# Tuning a minibinder against a SiaC family protein

The starting design is a 92-residue minibinder, modelled with its third strand paired along a target strand and its third helix resting against a target helix. The target is a SiaC family regulatory phosphoprotein domain-containing protein from Gammaproteobacteria. All structures and binding effects here are computed predictions rather than measurements.

Target sequence: MLNKTSAFLDETREQTIHISVQLNYFNSSSTKMLFSLFDRLNLAAEEGNTVVLDWHHDIDDETILEFGLELAEDFPAIEFHAHAIES

Starting design: PSDIKKAIIEFLRELLERNPKAKEIARLIIELIDNGVPIEVEVSESDGKLKLTIRFEIREGNDPELIQETIEEIIEAAQKAGINITIFIIIQ

In silico complex, binder last:
């Protein structure tokens, strides 16, 4: 009987959250916003949700890529994928 | 702008007919539109489960703290409603 409640909670928390981000330039307010957002999403992932982050960066912009890698390192429950874009 | 808002409201009406629990999501999306955030919304379905796709463009003049809080509320409401959500964030 009590296992019913646990299984119900797991079922209601098994949602997929896909976040795709493209930064066309880099500033501190945007990076602060993204850290706060993904800190909360990392908790959701630890609670059993699937959270996927698709990080888009210009192929020549190493600073934006490195920031995405920092998010992935700080928030390891999130499934991180980097996507290089040309143009 | 009022034509874009009207089109989004029609998509939200369709979402609400299929899942009335999505009412809070609709309110939050309208709030962002009223605050001048460019938004595109798409509703689709796979294997009987609704999928909501929202695209935000964040520009100079938008309030990033308001947008962050609203996105978090939208995600929480989608989890409560059993809706899969895809969010595109473009920062310009």
């Amino acid at each position: 009987m009590l296992n019913k409640t646990s299984a119900f909670l797991d079922e209601t928390r098994e949602q997929t959250i896909h976040i795709s981000v493209q930064l066309n330039y880099f500033n501190s307010s945007s990076t602060k916003m993204l850290f706060s957002l993904f800190d909360r999403l990392n908790l959701a992932a630890e609670e059993g949700n699937t959270v996927v982050l698709d990080w888009h960066h210009d192929i020549d912009d190493e600073t934006i890529l490195e920031f995405g890698l920092e998010l992935a390192e700080d928030f390891p429950a999130i499934e991180f994928h980097a996507h290089a874009i040309e143009s | 702008p009022s034509d874009i808002k009207k089109a989004i409201i029609e998509f939200l009406r369709e979402l609400l007919e299929r899942n009335p629990k999505a009412k809070e999501i609709a309110r939050l999306i309208i709030e962002l539109i009223d605050n001048g955030v460019p938004i595109e919304v798409e509703v689709s379905e796979s294997d009987g489960k609704l999928k909501l796709t929202i695209r935000f463009e964040i520009r100079e003049g938008n309030d990033p703290e308001l947008i962050q809080e609203t996105i978090e509320e939208i995600i929480e409401a989608a989890q409560k409603a059993g809706i899969n959500i895809t969010i595109f964030i473009i920062i310009q």

Binder residues Ile85, Ile87, Ile89 and Ile91 form backbone hydrogen bonds along the target from Thr16 to Asn24. On the binder's helix, Gln68 touches target Met33, Ile71 meets target Leu37, Glu72 makes a salt bridge with target Arg40, and Ile75 lies against target Ile17 and Leu41.

Each candidate carries replacements in the binder and is compared with the best design so far, from which it is made.

## 1. Glu72Pro/Ile75Leu/Ile91Lys

Does Glu72Pro/Ile75Leu/Ile91Lys weaken or strengthen binding? It greatly weakens predicted binding. No reliable bound arrangement emerges, so the new contacts are unknown. Proline may distort the helix, and lysine may suit the nonpolar site beside target Leu23 poorly, but neither effect is isolated.

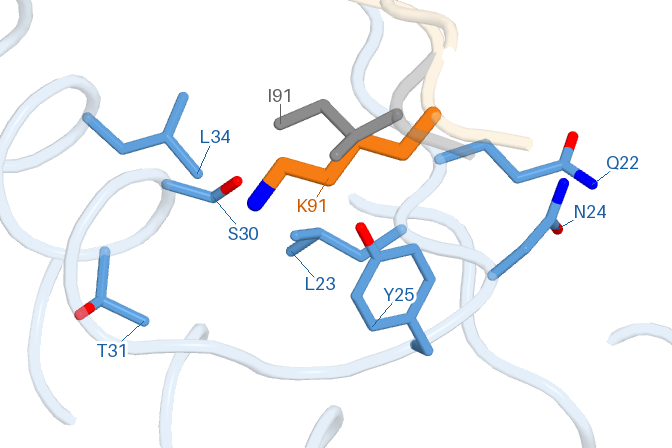
Ile91Lys is laid onto the earlier design's pose near target Leu23 and Ser30, with the old side chain gray, the new one orange and target residues blue. In every panel, a dashed line is a polar contact in that particular model; the discussion ignores those that don't recur across predictions.

## 2. Ser46Gln

Would Ser46Gln count as an affinity-maturing change? No, predicted affinity stays about flat. This position on the binder's first strand makes no lasting target contact with either side chain.

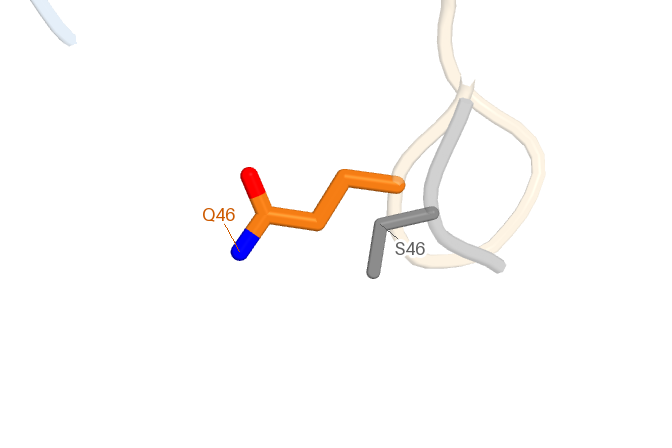
Ser46Gln has no target residue close enough to be drawn.

## 3. Ile85Val/Ile89Tyr/Ile91Leu

Does Ile85Val/Ile89Tyr/Ile91Leu loosen or tighten the binder's grip? It loosens the modelled grip. The backbone pairing survives, and Tyr89 even reaches target Leu34. However, the shorter Val85 loses target Ile17, and Leu91 trades target Ser30 for Tyr25. Strand pairing alone apparently cannot ensure a good fit.

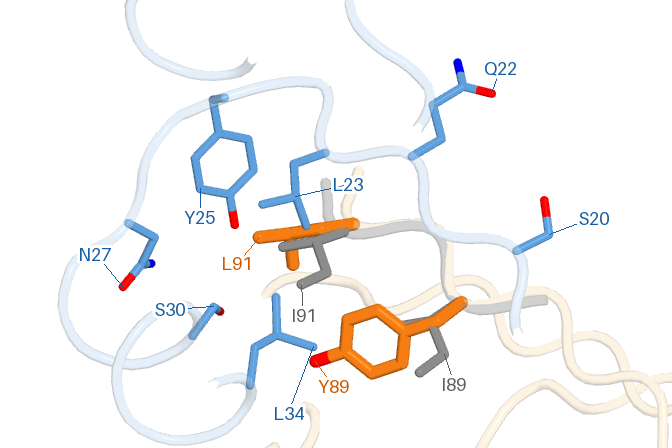
Ile91Leu and Ile89Tyr appear with target Leu23, Tyr25 and Leu34.

## 4. Ile71Trp/Gln79Phe/Ile91Thr

What is the expected effect of Ile71Trp/Gln79Phe/Ile91Thr? It is expected to diminish binding sharply, and the binder cannot be placed with confidence. Tryptophan may crowd target Leu37, phenylalanine cannot keep glutamine's hydrogen bond to target Asn49, and threonine offers target Leu23 less nonpolar surface. Any of these could contribute.

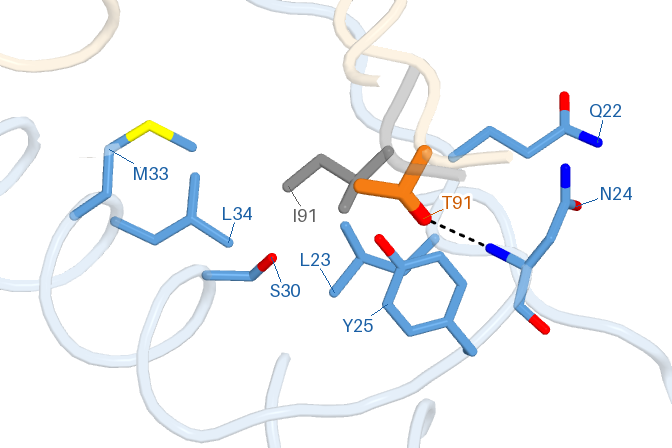
Ile91Thr is shown with target Leu23, Ser30 and Leu34.

## 5. Glu76Lys

Is Glu76Lys an upgrade? Yes, it is a predicted upgrade and is carried forward. The old glutamate only grazes target Arg40, while lysine puts a like charge nearby, which does not explain the gain. Elsewhere, binder Pro64 meets target Met33 and binder Gln68 hydrogen-bonds to target Ser36, although contacts with target Thr16, Ile17 and Leu41 are lost. A small shift in seating may be responsible.

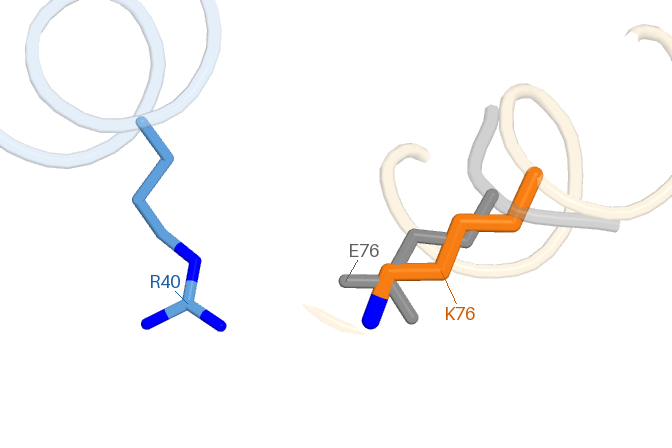
Glu76Lys is shown beside target Arg40.

## 6. Ile75Lys/Ile87Thr/Ile91Leu

Which way does binding move with Ile75Lys/Ile87Thr/Ile91Leu? Steeply downward in the prediction, with no dependable pose. The original Ile75 and Ile87 cover target Ile17 and Ile19, so charged or polar replacements plausibly spoil a hydrophobic patch. The share due to Leu91 is unknown.

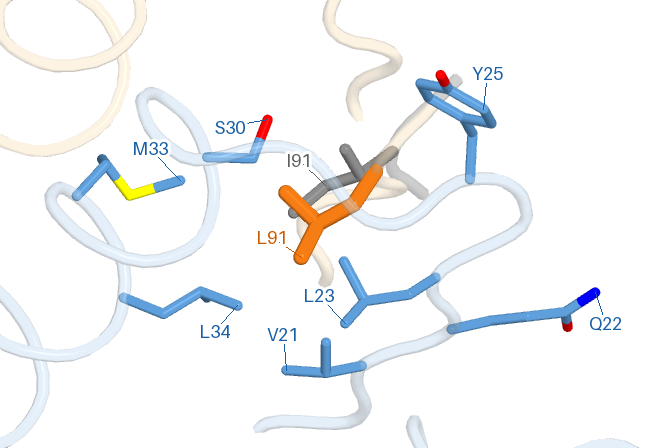
Ile91Leu is laid onto the earlier design's pose near target Leu23, Ser30 and Leu34.

## 7. Ile58Phe/Ile89Met/Ile91Val

Does Ile58Phe/Ile89Met/Ile91Val weaken or strengthen binding? Neither; predicted binding is about steady. On the second strand, Phe58 rests against target Met33, which isoleucine only brushes. Meanwhile, Met89 loses target Val21, and Val91 loses target Ser30 and Leu34. The gain and losses may cancel.

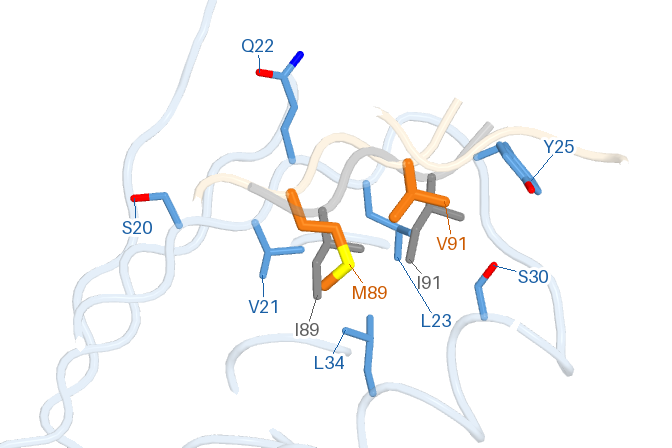
Ile91Val and Ile89Met appear with target Val21, Leu23 and Leu34.

## 8. Lys5Glu/Ile8Ala/Glu72Ile

Would Lys5Glu/Ile8Ala/Glu72Ile mature affinity? Yes, computed affinity improves, and all three replacements are kept. Position 72 gives up its salt bridge, but isoleucine stays against target Leu37 and Arg40 and adds target Phe8. Nonpolar packing may suit this spot better than charge pairing. Binder positions 5 and 8, in the first helix, make no consistent target contact but could help indirectly.

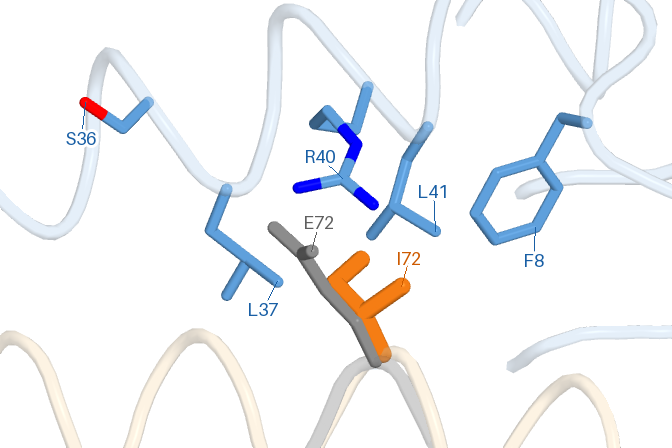
Glu72Ile is shown among target Phe8, Leu37, Arg40 and Leu41.

## 9. Gln68Ala/Ile75Ser/Ala78Ile

Is the grip weaker or stronger with Gln68Ala/Ile75Ser/Ala78Ile? It is predicted to be weaker. Ala68 keeps target Met33 but loses target Ser36 and Leu37, and the small, polar Ser75 scarcely reaches target Ile17. Ile78 gains packing against target Gln15 and Ile17, apparently too little to compensate.

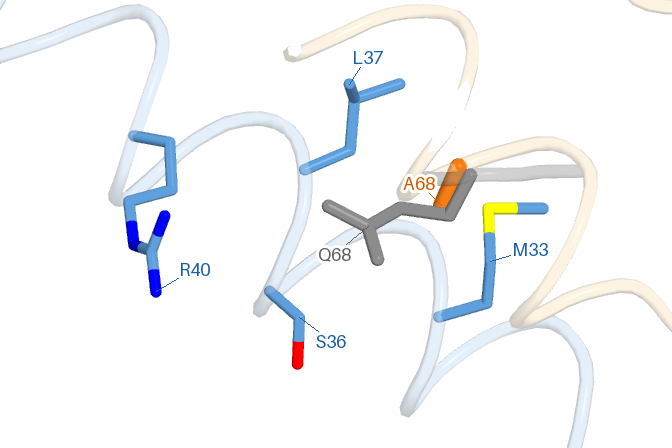
Gln68Ala appears with target Met33, Ser36 and Leu37.

## 10. Lys76Glu/Ile85Leu/Ile89Leu

What should Lys76Glu/Ile85Leu/Ile89Leu do to binding? It is expected to have essentially no effect. Glu76 forms a salt bridge with target Arg40, Leu85 retains target Ile17, and Leu89 keeps target Val21 while adding Met33. Binder Pro64 and Ile75 lose their packing, perhaps offsetting these gains.

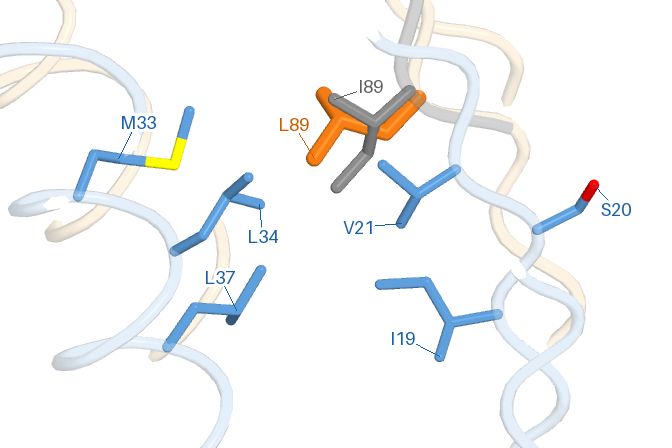
Ile89Leu is shown with target Val21 and Met33.

## 11. Ile83Ala/Ile85Met/Ile89Leu

Is Ile83Ala/Ile85Met/Ile89Leu an upgrade? No, it is a predicted downgrade. Met85 and Leu89 still meet target Ile17 and Val21, and loop position 83 only skims target Gln15 before and after. Binder Ile75 and Thr86 lose packing while other contacts form, so the interface offers no clear explanation.

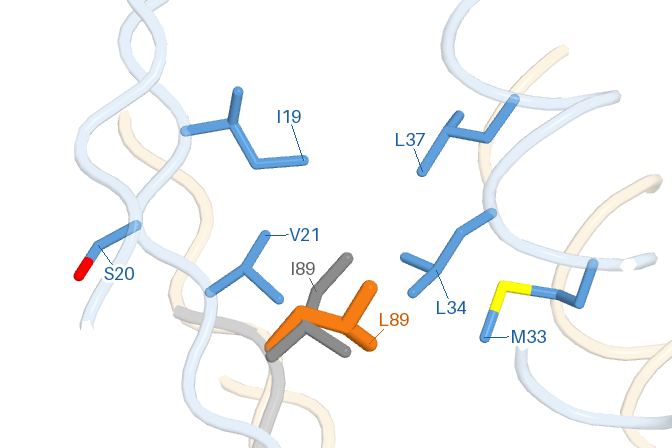
Ile89Leu appears with target Ile19, Ser20 and Val21.

## 12. Glu69Pro/Ile71Val/Ile89Val

In which direction does Glu69Pro/Ile71Val/Ile89Val shift binding? Downward: modelled binding deteriorates greatly. Val89 loses target Val21, while Val71, like the isoleucine it replaces, hardly reaches target Leu37. Position 69 has no stable target contact, but proline lacks a backbone amide hydrogen and may disrupt the binding helix.

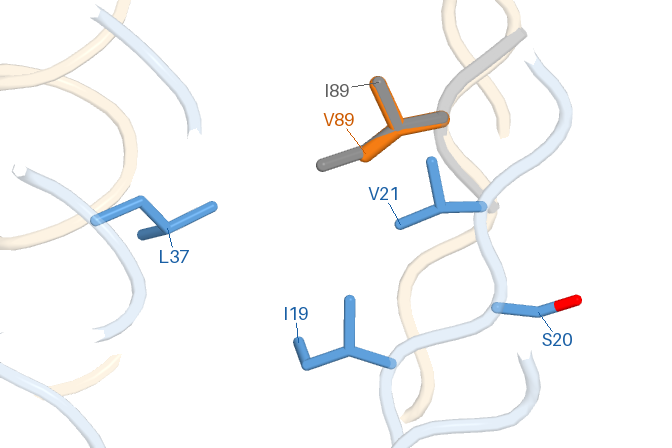
Ile89Val is shown with target Ile19, Ser20, Val21 and Leu37.

## 13. Ala78His

Does Ala78His weaken or strengthen binding? Neither; computed binding holds about level. Histidine adds a hydrogen bond from the helix to target Gln15, but binder Ile85 and Thr86 lose contacts with target His18, possibly an even trade.

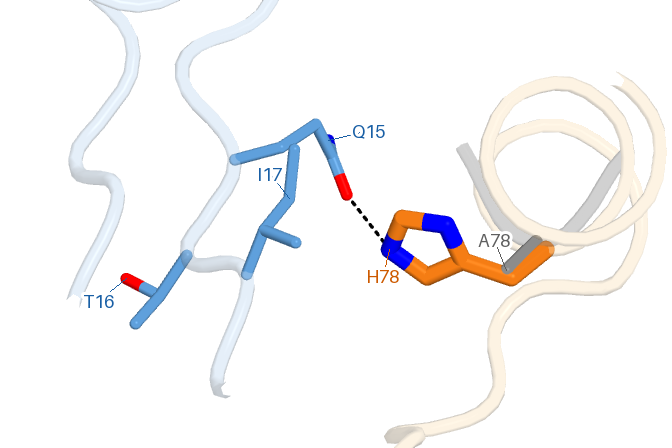
Ala78His appears beside target Gln15, Thr16 and Ile17.

## 14. Arg18Leu/Pro64Lys/Thr86Asp

Would Arg18Leu/Pro64Lys/Thr86Asp count as affinity maturation? No, predicted affinity is roughly unchanged. Lys64 keeps the contact with target Met33 and adds hydrogen bonds to target Ser29 and Ser30. Asp86 exchanges packing against target His18 for a hydrogen bond. Binder position 18 stays out of the interface, and the contacts do not explain why the new bonds bring no gain.

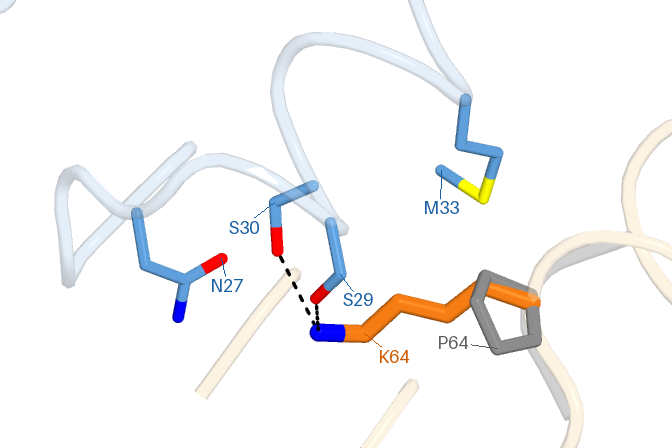
Pro64Lys is shown with target Ser29, Ser30 and Met33.

## 15. Glu65Asp/Gln68Ala/Gln92Asn

Does Glu65Asp/Gln68Ala/Gln92Asn loosen or tighten the grip? Neither; the modelled grip is essentially unchanged. Asp65 grazes target Met33, and Asn92 preserves a hydrogen bond to target Asn24. Ala68 again loses target Ser36 and Leu37. That this is tolerated suggests the replacements at 75 or 78 matter more in candidate 9.

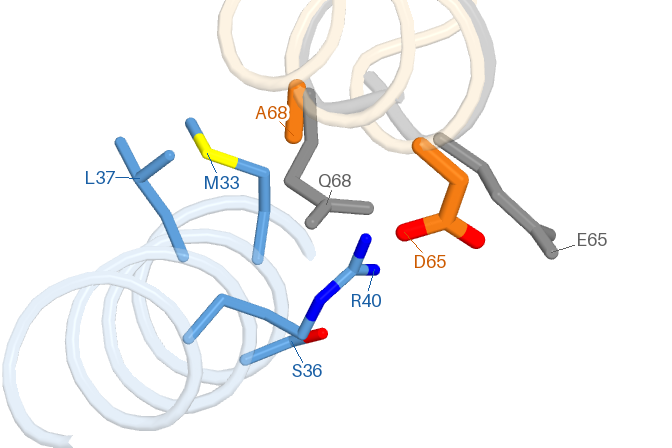
Gln68Ala and Glu65Asp appear with target Met33, Ser36 and Leu37.

## 16. Leu16Val/Pro64Lys/Thr86Asp

What is the expected effect of Leu16Val/Pro64Lys/Thr86Asp? It is expected to enhance binding, and all three replacements are kept. Lys64 again hydrogen-bonds to target Ser29 and Ser30, as proline's side chain cannot, and Asp86 both bonds to and rests against target His18. Candidate 14 shares these replacements without improving, so the difference seems to lie in the binder's first helix. Leu16Val may help or Arg18Leu may hinder, though neither steadily touches the target.

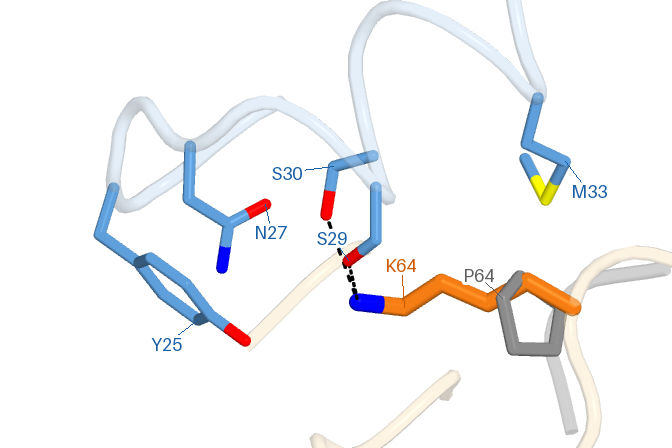
Pro64Lys is shown with target Tyr25, Ser29, Ser30 and Met33.

## The resulting design

Candidate 16 is the best overall and is predicted to bind far better than the start. It carries Lys5Glu/Ile8Ala/Leu16Val/Pro64Lys/Glu72Ile/Glu76Lys/Thr86Asp.

Final sequence: PSDIEKAAIEFLRELVERNPKAKEIARLIIELIDNGVPIEVEVSESDGKLKLTIRFEIREGNDKELIQETIIEIIKAAQKAGINIDIFIIIQ

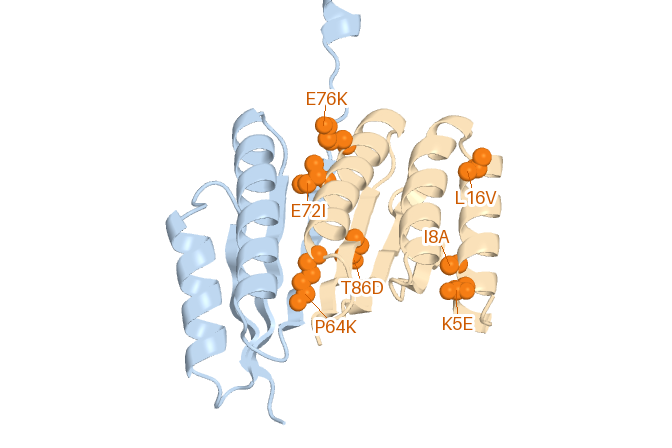
The final complex has the target in pale blue and the binder in pale orange, with side chains that differ from the start as orange spheres.

## What this target wants from a binder

The predictions favor a paired strand beside a helix with a hydrophobic face. On the strand, binder Ile87, Ile89 and Ile91 hold the backbone pairing, with Ile87 covering target Ile19 and Ile91 covering target Leu23 and Leu34. Other nonpolar side chains at 85, 89 and 91 are sometimes tolerated, but no candidate containing them improves. On the helix, isoleucines at 71, 72 and 75 cover target Leu37, Leu41 and Ile17.

Around this core, the predictions favor polar partners: binder Lys64 for target Ser29 and Ser30, and binder Asp86 for target His18, although their benefit depends on the accompanying replacements. Lys76 is the only replacement shown to help alone, and a salt bridge to target Arg40 appears unnecessary.

The predictions disfavor proline within the binding helix at 69 or 72, tryptophan at 71, and charged or polar side chains at 75, 87 and 91. Each warning comes from combined replacements, so the firmest lesson is to keep both the helix and the nonpolar core intact.